A tyrosine near the C-terminus is the only aromatic residue in the site considered here, a largely helical surface of the flagellar basal body rod protein FlgB from Desulfallaceae. The rest of the site mixes aliphatic side chains with polar and charged ones.

The target sequence is: MSILNDTLSIILTKQLDTCTLRQRVIANNIANFNTPGFKKSEVSFQQQLKKALDDSHVKQNNNLAELTPKIVQVKNTAMKADGNNVDIDQEMVNLATNTLLYRLATRVKSDKGNILSYVIKGGS

The starting minibinder has 67 residues and forms two helices joined by a loop: DRRREFKRKIYRQARKEVAEFAAIILVVADESMKRNGRSDEDKDRIERPIFDAVRDAMEDLKRVLDQ

Structure prediction before any mutation:
């Protein structure tokens, strides 16, 4: 019974936290699009989540609960003449995408009661 | 024009990332259903709200981008 509720709740909560952090990181990148030498940061989470789910060792919520989004500075992408690597059009795309992921996670979290009721009926 | 191309880029990237996250949610749901011995009938009831949420989110994005 509790495995779907615990696991899904953890993933949705982590996604929401990641989206909140990513919004701040994107805002900081945008604020520095003119700053000479500035290197943008990104938030990494979904690859870590996918790896954790592919791992046959993910049997309890503990491993998933310990996943954290990581802020990674990007140094190896195309740079402008001043060493700044912020592409403001791309950052705006990232912001819009992040907002949509937040809404999806919120929607699924709000529907979780219905999902859970179907899982609870019957048992092994 | 430049605004139109920007909107297409947003839609394309958003669709890809939303689909990737939804796939993760569905894998988790499917694994949990197997552990709890759920039938294929229960699978549709569990997964439908996820698919509906994805569809609605993408329709809302398109509506905002078309304004």
């Amino acid at each position: 019974m509790s495995i779907l509720n615990d696991t899904l709740s953890i993933i949705l909560t982590k996604q929401l936290d990641t989206c909140t952090l990513r919004q701040r990181v994107i805002a900081n990148n945008i604020a520095n699009f003119n700053t000479p030498g500035f290197k943008k940061s990104e938030v990494s989470f979904q690859q870590q989540l996918k790896k954790a789910l592919d791992d046959s060792h993910v049997k309890q919520n503990n491993n998933l609960a310990e996943l954290t989004p990581k802020i990674v500075q990007v140094k190896n992408t195309a740079m402008k003449a001043d060493g700044n690597n912020v592409d403001i059009d791309q950052e705006m795309v990232n912001l819009a995408t992040n907002t949509l992921l937040y809404r999806l996670a919120t929607r699924v979290k709000s529907d979780k009661g219905n999902i859970l009721s179907y899982v609870i009926k019957g048992g092994s | 024009d430049r605004r139109r191309e920007f909107k297409r880029k947003i839609y394309r990237q958003a669709r890809k990332e939303v689909a990737e996250f939804a796939a993760i949610i569905l894998v988790v749901a499917d694994e949990s259903m197997k552990r709890n011995g759920r039938s294929d009938e229960d699978k549709d009831r569990i997964e439908r709200p996820i698919f509906d949420a994805v569809r609605d989110a993408m329709e809302d994005l398109k509506r905002v981008l078309d304004q």

All structures and outcomes are computed rather than measured, so every statement about binding is a prediction drawn from a modelled interface. Each design is made from, and compared with, the best one so far, called the working design. Edits always refer to binder positions.

## Design 1: p.Glu17Asp

In the binder's first helix, Glu17 rests against the target's Thr97. Under p.Glu17Asp, binding to the target is predicted to be worse. The variant cannot be placed reliably, so its contacts are unknown. Aspartate keeps the charge but is one methylene shorter and less favorable in a helix, so lost reach or helix stability may be responsible. The starting sequence remains the working design.

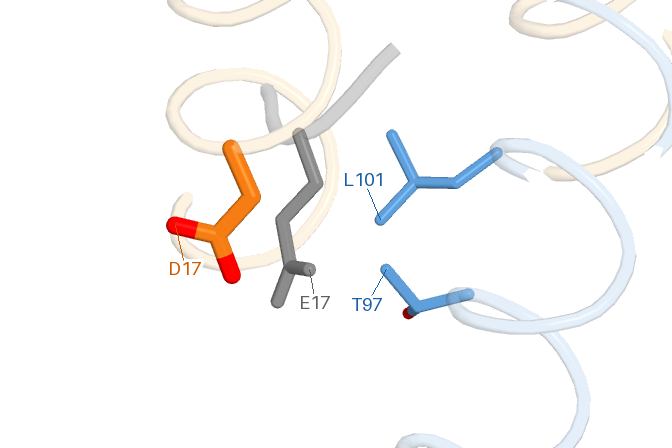
The p.Glu17Asp edit, with the old side chain in gray, the new one in orange and target residues Thr97 and Leu101 in blue. Here and below, any dashes link polar atoms that lie close in one sampled model; the discussion ignores those that don't recur across predictions.

## Design 2: p.Ala14Glu and p.Glu17Gln

Binder residues Ala14 and Glu17 lie a turn apart, both against the target's Thr97. Should the binder carry p.Ala14Glu and p.Glu17Gln, its predicted affinity will fall steeply. No dependable arrangement of the complex emerges. A charge at position 14 may be poorly tolerated so close to the target helix, but the edits cannot be judged separately, and neither is kept.

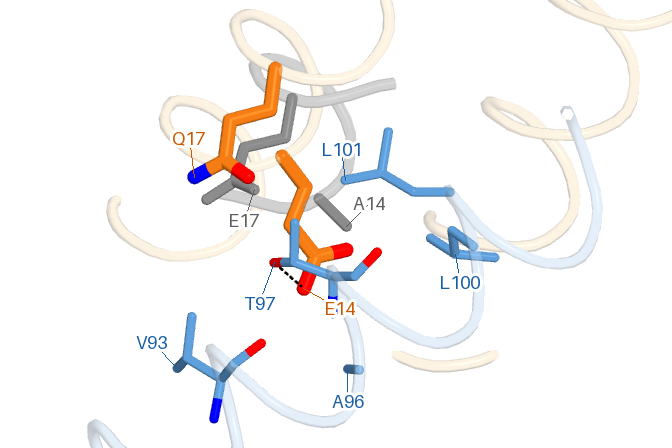
The p.Ala14Glu and p.Glu17Gln edits beside target residues Val93, Ala96, Thr97, Leu100 and Leu101.

## Design 3: p.Val18Leu and p.Ile46Ala

The binder's Val18 meets target Leu100, while its Ile46, in the second helix, meets target Tyr118 and Val119. If p.Val18Leu and p.Ile46Ala are made, binding is likely to be better. Leu18 extends across the target's Leu100, Leu101 and Leu104, whereas Ala46 retains only glancing contact. Nearby, binder Met33 and Ile50 gain contact with target Val119 and Ile115, respectively. Fuller coverage of the leucine patch plausibly explains the gain, although neither edit is tested alone. Both enter the working design.

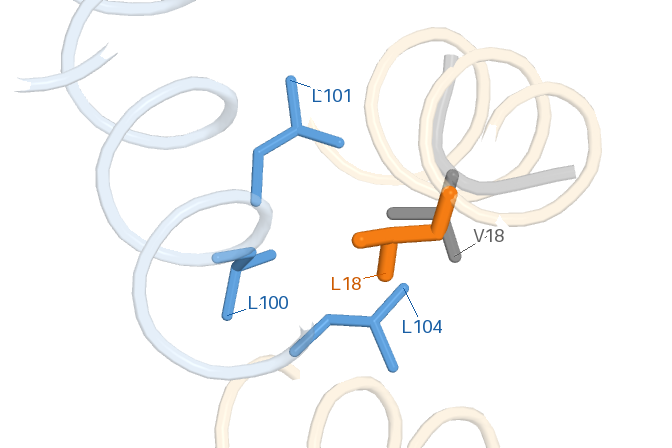
The p.Val18Leu edit with target residues Leu100, Leu101 and Leu104.

## Design 4: p.Asn36Gln

Late in the binder's first helix, Asn36 only grazes the target's Val119. Introducing p.Asn36Gln yields no appreciable shift in predicted binding. Gln36 finds no consistent partner on the target, which suggests that an amide at this peripheral position contributes little. The edit is not carried forward.

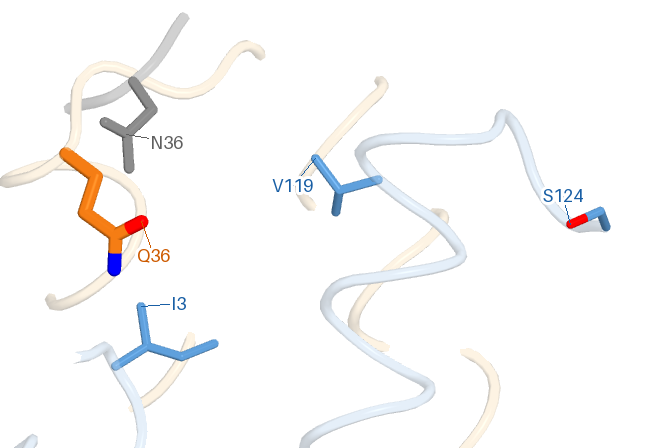
The p.Asn36Gln edit with target residues Ile3, Val119 and Ser124.

## Design 5: p.Glu20Tyr

The p.Glu20Tyr variant is built from the working design, whose Glu20 lightly brushes the target's Gln46 and Lys50. It is predicted to be the weaker binder. Tyr20 lies more fully against both residues, but binder Ile24 loses contact with target Lys50. The ring may displace its neighbor, and it also removes a negative charge near the lysine. Glu20 stays.

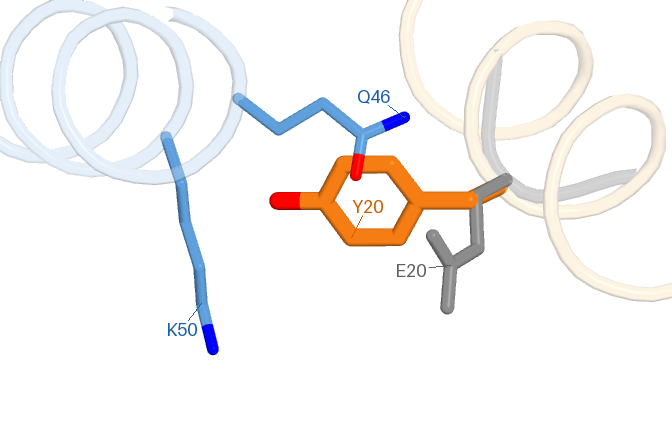
The p.Glu20Tyr edit beside target residues Gln46 and Lys50.

## Design 6: p.Ala29Arg

The binder is changed by p.Ala29Arg, at a first-helix alanine in marginal contact with the target's Leu4. What follows for modelled binding is impairment. Arg29 merely skims target Leu8, Lys112 and Ile115, and binder Ile50 loses its contact with that isoleucine. A long cation probably fits poorly among aliphatic groups and a lysine. The edit is dropped.

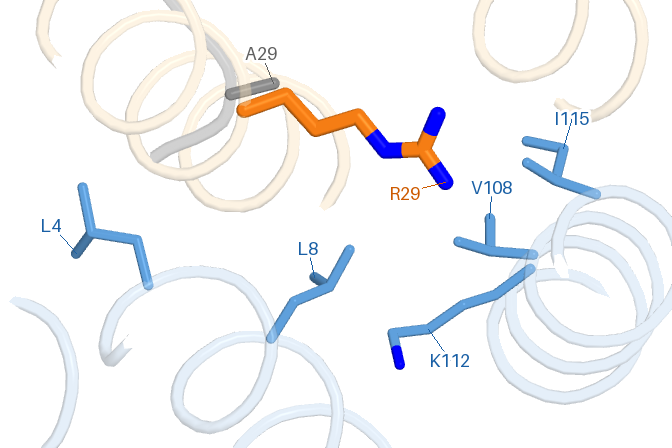
The p.Ala29Arg edit with target residues Leu4, Leu8, Val108, Lys112 and Ile115.

## Design 7: p.Phe21Tyr and p.Asn36Thr

The binder's Phe21 sits among target Ile11, Leu12, Gln15, Leu104 and Ala105, while its Asn36 grazes target Val119. Under p.Phe21Tyr and p.Asn36Thr, predicted binding is worse. Tyr21 loses target Leu12 and binder Ile25 loses target Leu8, although binder Val28 gains target Ile11. Thr36 has no lasting contact. Since Gln36 also lacks contact without evident cost, the added hydroxyl in a mostly nonpolar pocket is the likelier cause. Neither edit is retained.

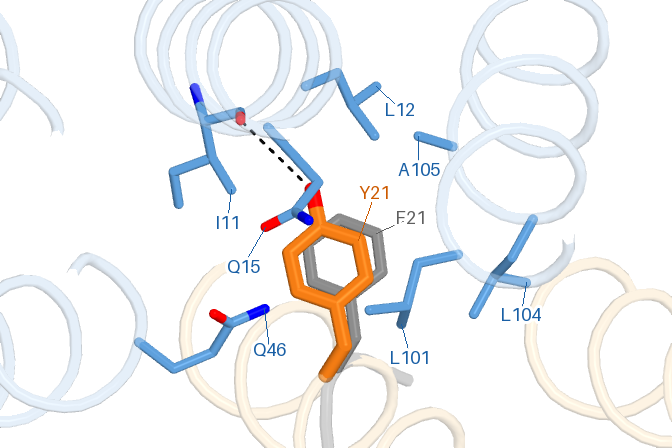
The p.Phe21Tyr edit among target residues including Ile11, Leu12, Gln15, Leu104 and Ala105.

## Design 8: p.Phe21His and p.Ala53Ser

Binder Phe21 fills the pocket just described, and Ala53, in the second helix, lies against the target's Arg107. Should the binder carry p.Phe21His and p.Ala53Ser, its affinity is expected to fall sharply. The modelled complex is too uncertain to supply contacts. Both edits make an interface side chain more polar and may weaken hydrophobic packing, in unknown shares. Both are discarded.

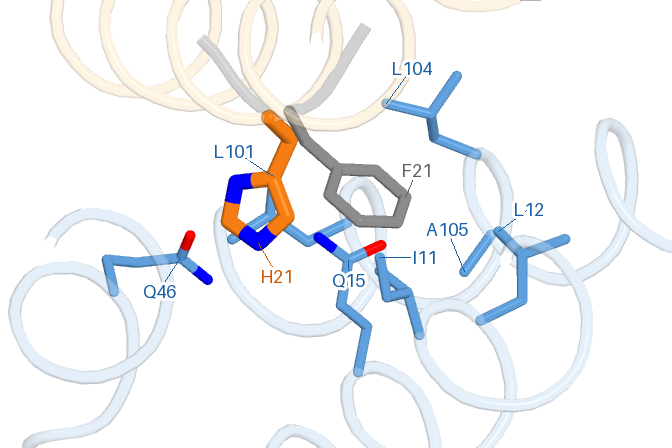
The p.Phe21His edit among target residues including Ile11, Leu12, Gln15, Leu104 and Ala105.

## Design 9: p.Ile50Trp

Ile50, in the binder's second helix, contacts the target's Ile115. If p.Ile50Trp is made, binding is likely to be much poorer. No trustworthy placement on the target is found. The indole is presumably too bulky for the space that isoleucine occupies, and Ile50 is kept.

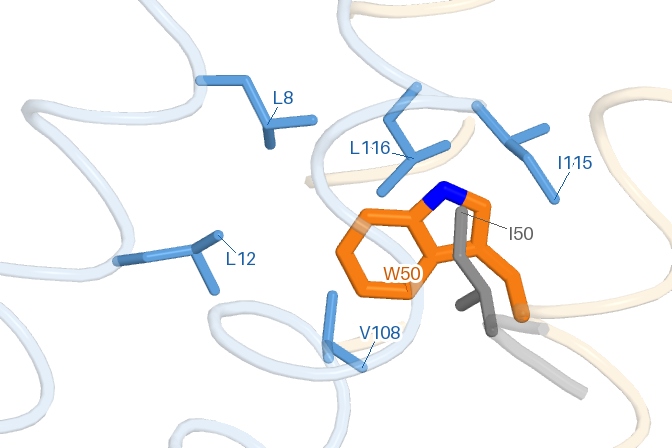
The p.Ile50Trp edit with target residues Leu8, Leu12, Val108, Ile115 and Leu116.

## Design 10: p.Ile10Pro and p.Leu61Trp

On opposite binder helices, Ile10 touches target Val93 and Leu61 touches target Leu100. Introducing p.Ile10Pro and p.Leu61Trp brings a decline in predicted binding. Both contacts persist, and Trp61 adds target Ala96. However, binder Phe6 loses target Met92 and Val93, and binder Lys9 loses its hydrogen bond to target Gln90. Proline, lacking a backbone amide hydrogen, may distort this end of the first helix, though tryptophan could also contribute. The working design is unchanged.

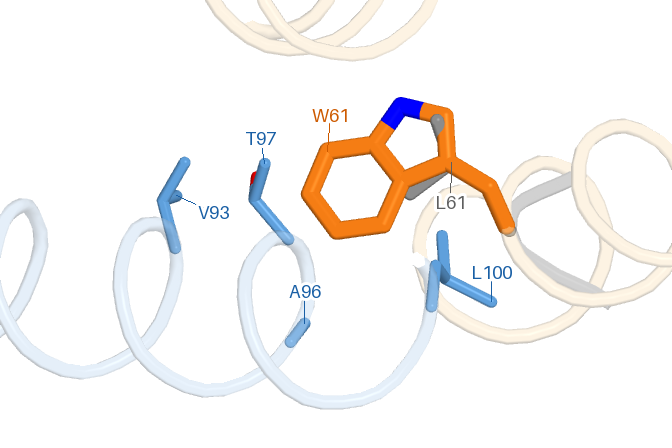
The p.Leu61Trp edit, with the old binder laid onto the new pose, beside target Val93, Ala96, Thr97 and Leu100.

## Design 11: p.Leu18Trp

The p.Leu18Trp variant is built from the working design, in which Leu18 covers the target's Leu100, Leu101 and Leu104. It is computed to be the weaker binder. Trp18 reaches the same leucines, but surrounding contacts rearrange: some form, while binder Phe6, Gln13 and Glu17 lose target Asp89, Val93 and Leu101, respectively. The larger ring seems to shift the seating of the helix, and Leu18 stays.

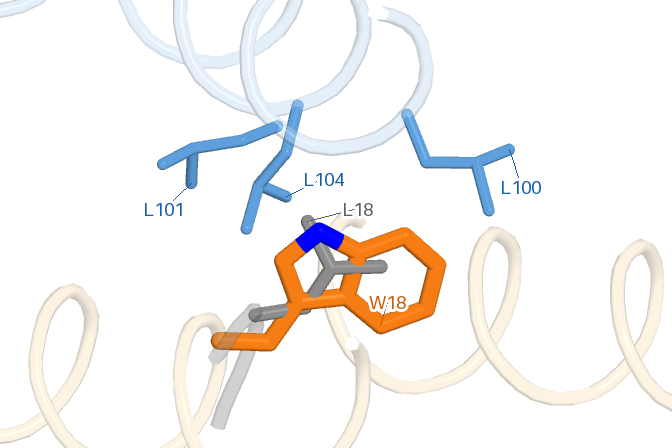
The p.Leu18Trp edit with target residues Leu100, Leu101 and Leu104.

## Design 12: p.Ala53Thr

The binder is changed by p.Ala53Thr, where alanine adjoins the target's Arg107. The predicted consequence is impaired binding. Thr53 keeps that contact and adds target Leu104, but binder Pro49 parts from target Asp111. Serine here also belongs to a poorer design, so the position may disfavor anything larger or more polar than alanine. The edit is set aside.

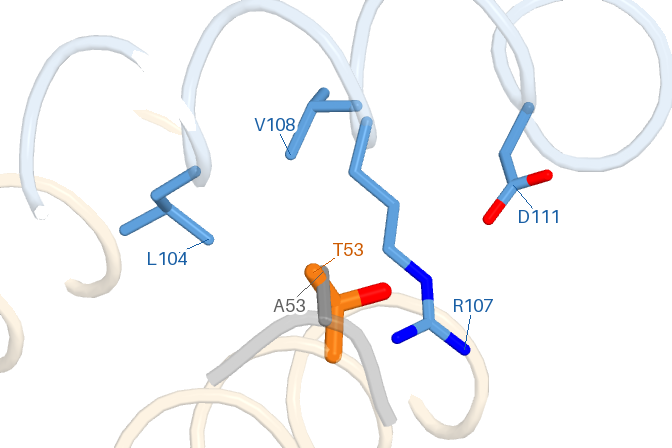
The p.Ala53Thr edit beside target residues Leu104, Arg107, Val108 and Asp111.

## Design 13: p.Glu20Pro and p.Ile24Phe

Binder Glu20 brushes target Gln46 and Lys50, and binder Ile24 lies on target Leu49, Lys50 and Leu53. Under p.Glu20Pro and p.Ile24Phe, modelled binding is worse. Phe24 spreads over the target's Ile11, Leu49, Ala52, Leu53, Val58 and Leu64, while Pro20 makes only faint contacts and binder Glu17 loses target Leu101. A mid-helix proline may cost more than the ring offers, but the effect of phenylalanine alone is unknown. Neither edit is kept.

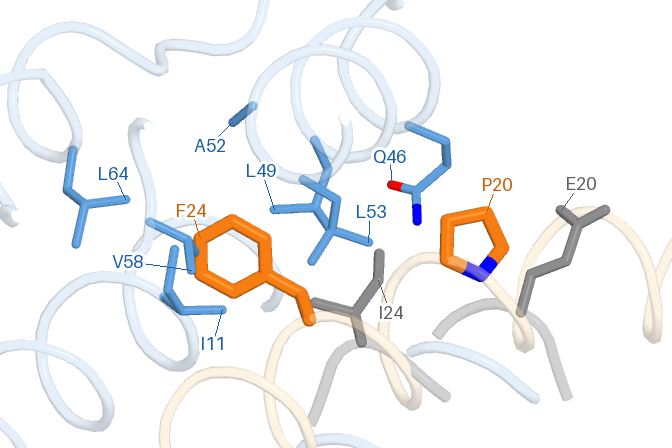
The p.Ile24Phe and p.Glu20Pro edits with target residues including Ile11, Gln46, Leu49 and Leu53.

## Design 14: p.Ala14Val and p.Ile25Leu

In the working design, Ala14 scarcely reaches target Thr97 and Leu100, and Ile25 contacts target Leu8 and Val108. Should the binder carry p.Ala14Val and p.Ile25Leu, its predicted affinity will rise. Val14 settles against Thr97 and Leu100, and Leu25 exchanges target Leu8 for Leu12 while keeping Val108. Binder Gln13 gains a hydrogen bond to target Thr97, although binder Phe6 and Glu17 lose target Met92 and Leu101, respectively. A closer aliphatic fit at either position could explain the gain. Both edits join the working design.

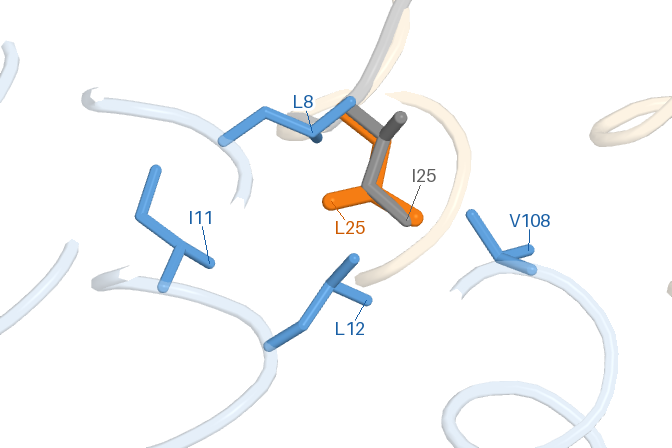
The p.Ile25Leu edit with target residues Leu8, Ile11, Leu12 and Val108.

## Design 15: p.Gln13Glu and p.Leu61Ala

The binder's Gln13 hydrogen-bonds to target Gln90, Asn94 and Thr97, and its Leu61 rests on target Leu100. If p.Gln13Glu and p.Leu61Ala are made, binding is likely to be poorer. Of those bonds, Glu13 keeps only the one to Gln90. Ala61 hardly reaches Leu100, and binder Lys9 loses target Val93. Losing the amide's hydrogen-bond donor, the leucine's nonpolar surface, or both may account for the decline. Both edits are dropped.

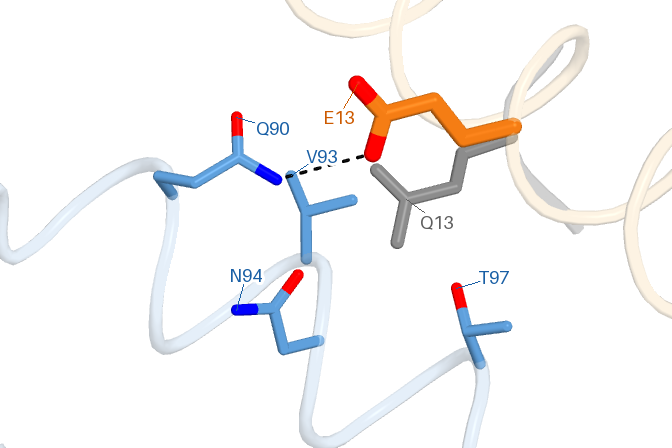
The p.Gln13Glu edit beside target residues Gln90, Val93, Asn94 and Thr97.

## Design 16: p.Leu61Phe

Leu61 meets the target's Leu100 from near the end of the binder's second helix. Introducing p.Leu61Phe gives a decline in computed binding. Phe61 still meets Leu100, while the distant binder residue Leu25 loses target Leu12. The local contacts do not explain the result, though a rigid ring might alter how the helices sit. Leu61 is retained.

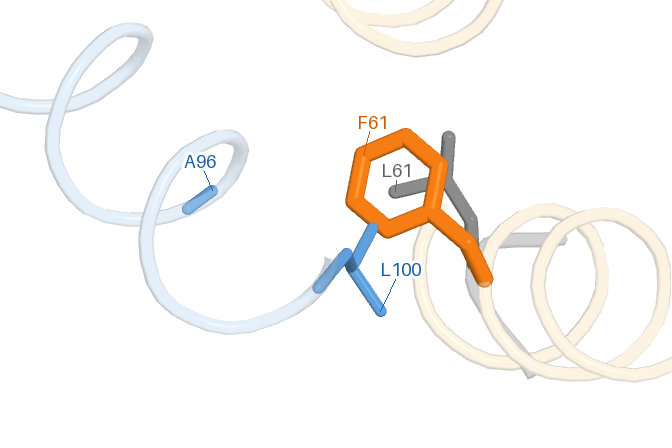
The p.Leu61Phe edit with target residues Ala96 and Leu100.

## Design 17: p.Ala57Ile

The p.Ala57Ile variant is built from the working design, whose second-helix Ala57 only just reaches the target's Leu100. It is predicted to be the stronger binder by a wide margin. Ile57 engages target Leu100, Arg103 and Leu104, and binder Phe6 regains target Met92. The larger side chain probably fills a gap bounded by the leucines and the aliphatic stem of the arginine. This variant becomes the working design.

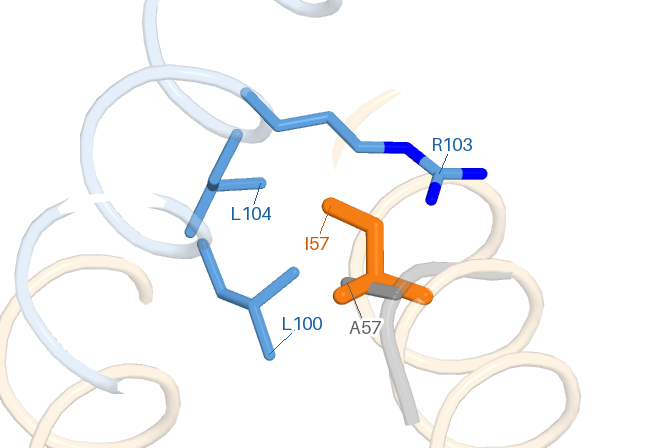
The p.Ala57Ile edit with target residues Leu100, Arg103 and Leu104.

## Design 18: p.Val14Leu and p.Asp56Glu

Binder Val14 lies against target Thr97 and Leu100, and binder Asp56 forms a salt bridge with target Arg107. The binder is changed by p.Val14Leu and p.Asp56Glu, and what follows for predicted binding is severe impairment. Both new residues keep their partners, yet binder Gln13 loses its hydrogen bond to target Thr97, and binder Leu18 loses target Leu100 and Leu101. These losses flank position 14, suggesting that leucine props the helix away, although a role for Glu56 cannot be excluded. Neither edit is adopted.

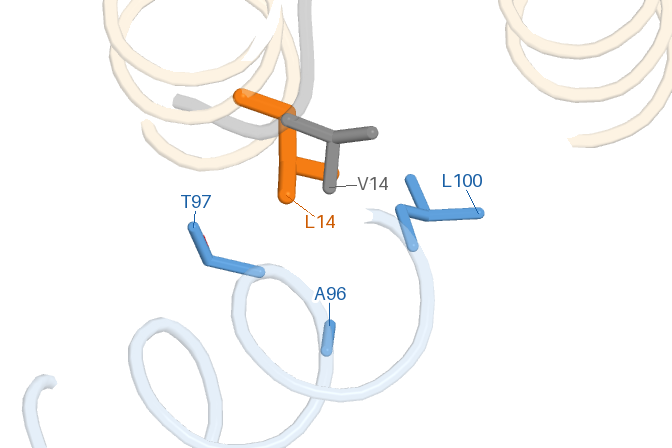
The p.Val14Leu edit beside target residues Ala96, Thr97 and Leu100.

## The resulting interface

The best design overall is design 17, which carries p.Ala14Val, p.Val18Leu, p.Ile25Leu, p.Ile46Ala and p.Ala57Ile. It is predicted to bind far better than the starting binder, and its interface is modelled with confidence.

Its sequence is: DRRREFKRKIYRQVRKELAEFAAILLVVADESMKRNGRSDEDKDRAERPIFDAVRDIMEDLKRVLDQ

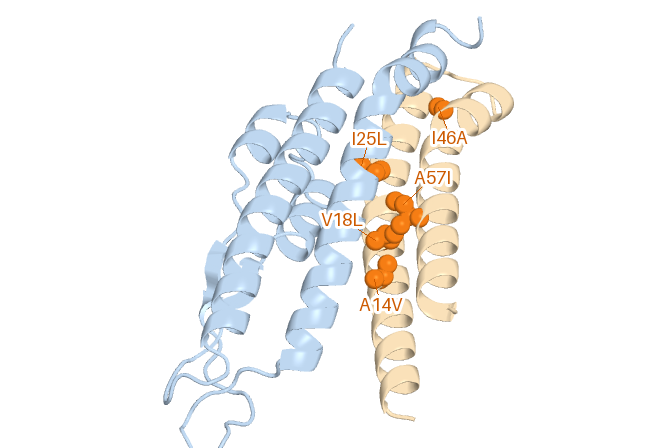
The final complex, with the target in pale blue, the binder in pale orange and side chains that differ from the start as orange spheres.

The predictions favor a binder that covers the target's Thr97, Leu100, Leu101, Leu104 and Val108 with closely fitted aliphatic side chains. Isoleucine at binder position 57 has the clearest support, and leucine suits position 61. Valine at 14 and leucine at 18 and 25 also appear suitable, although each arrives paired with another edit. Phenylalanine at 21 bridges the target's N-terminal and C-terminal helical segments, while positions 29 and 53 appear best left as alanine.

Polar contacts border this core. The favored binder keeps Lys9 and Gln13 for hydrogen bonds around target Gln90, and Glu17 against target Thr97. Its Arg2, Asp56 and Asp60 form salt bridges with target Asp89, Arg107 and Arg103, respectively.

The predictions disfavor the aromatic replacements tried at binder positions 18, 20, 50 and 61, arginine at 29 and a shortened acid at 17. Less certainly, because the evidence comes from paired edits, they disfavor proline in the first helix, polar rings at 21, and glutamate or leucine at 14. Added bulk is favored where it appears to fill a gap without unseating the neighboring side chains.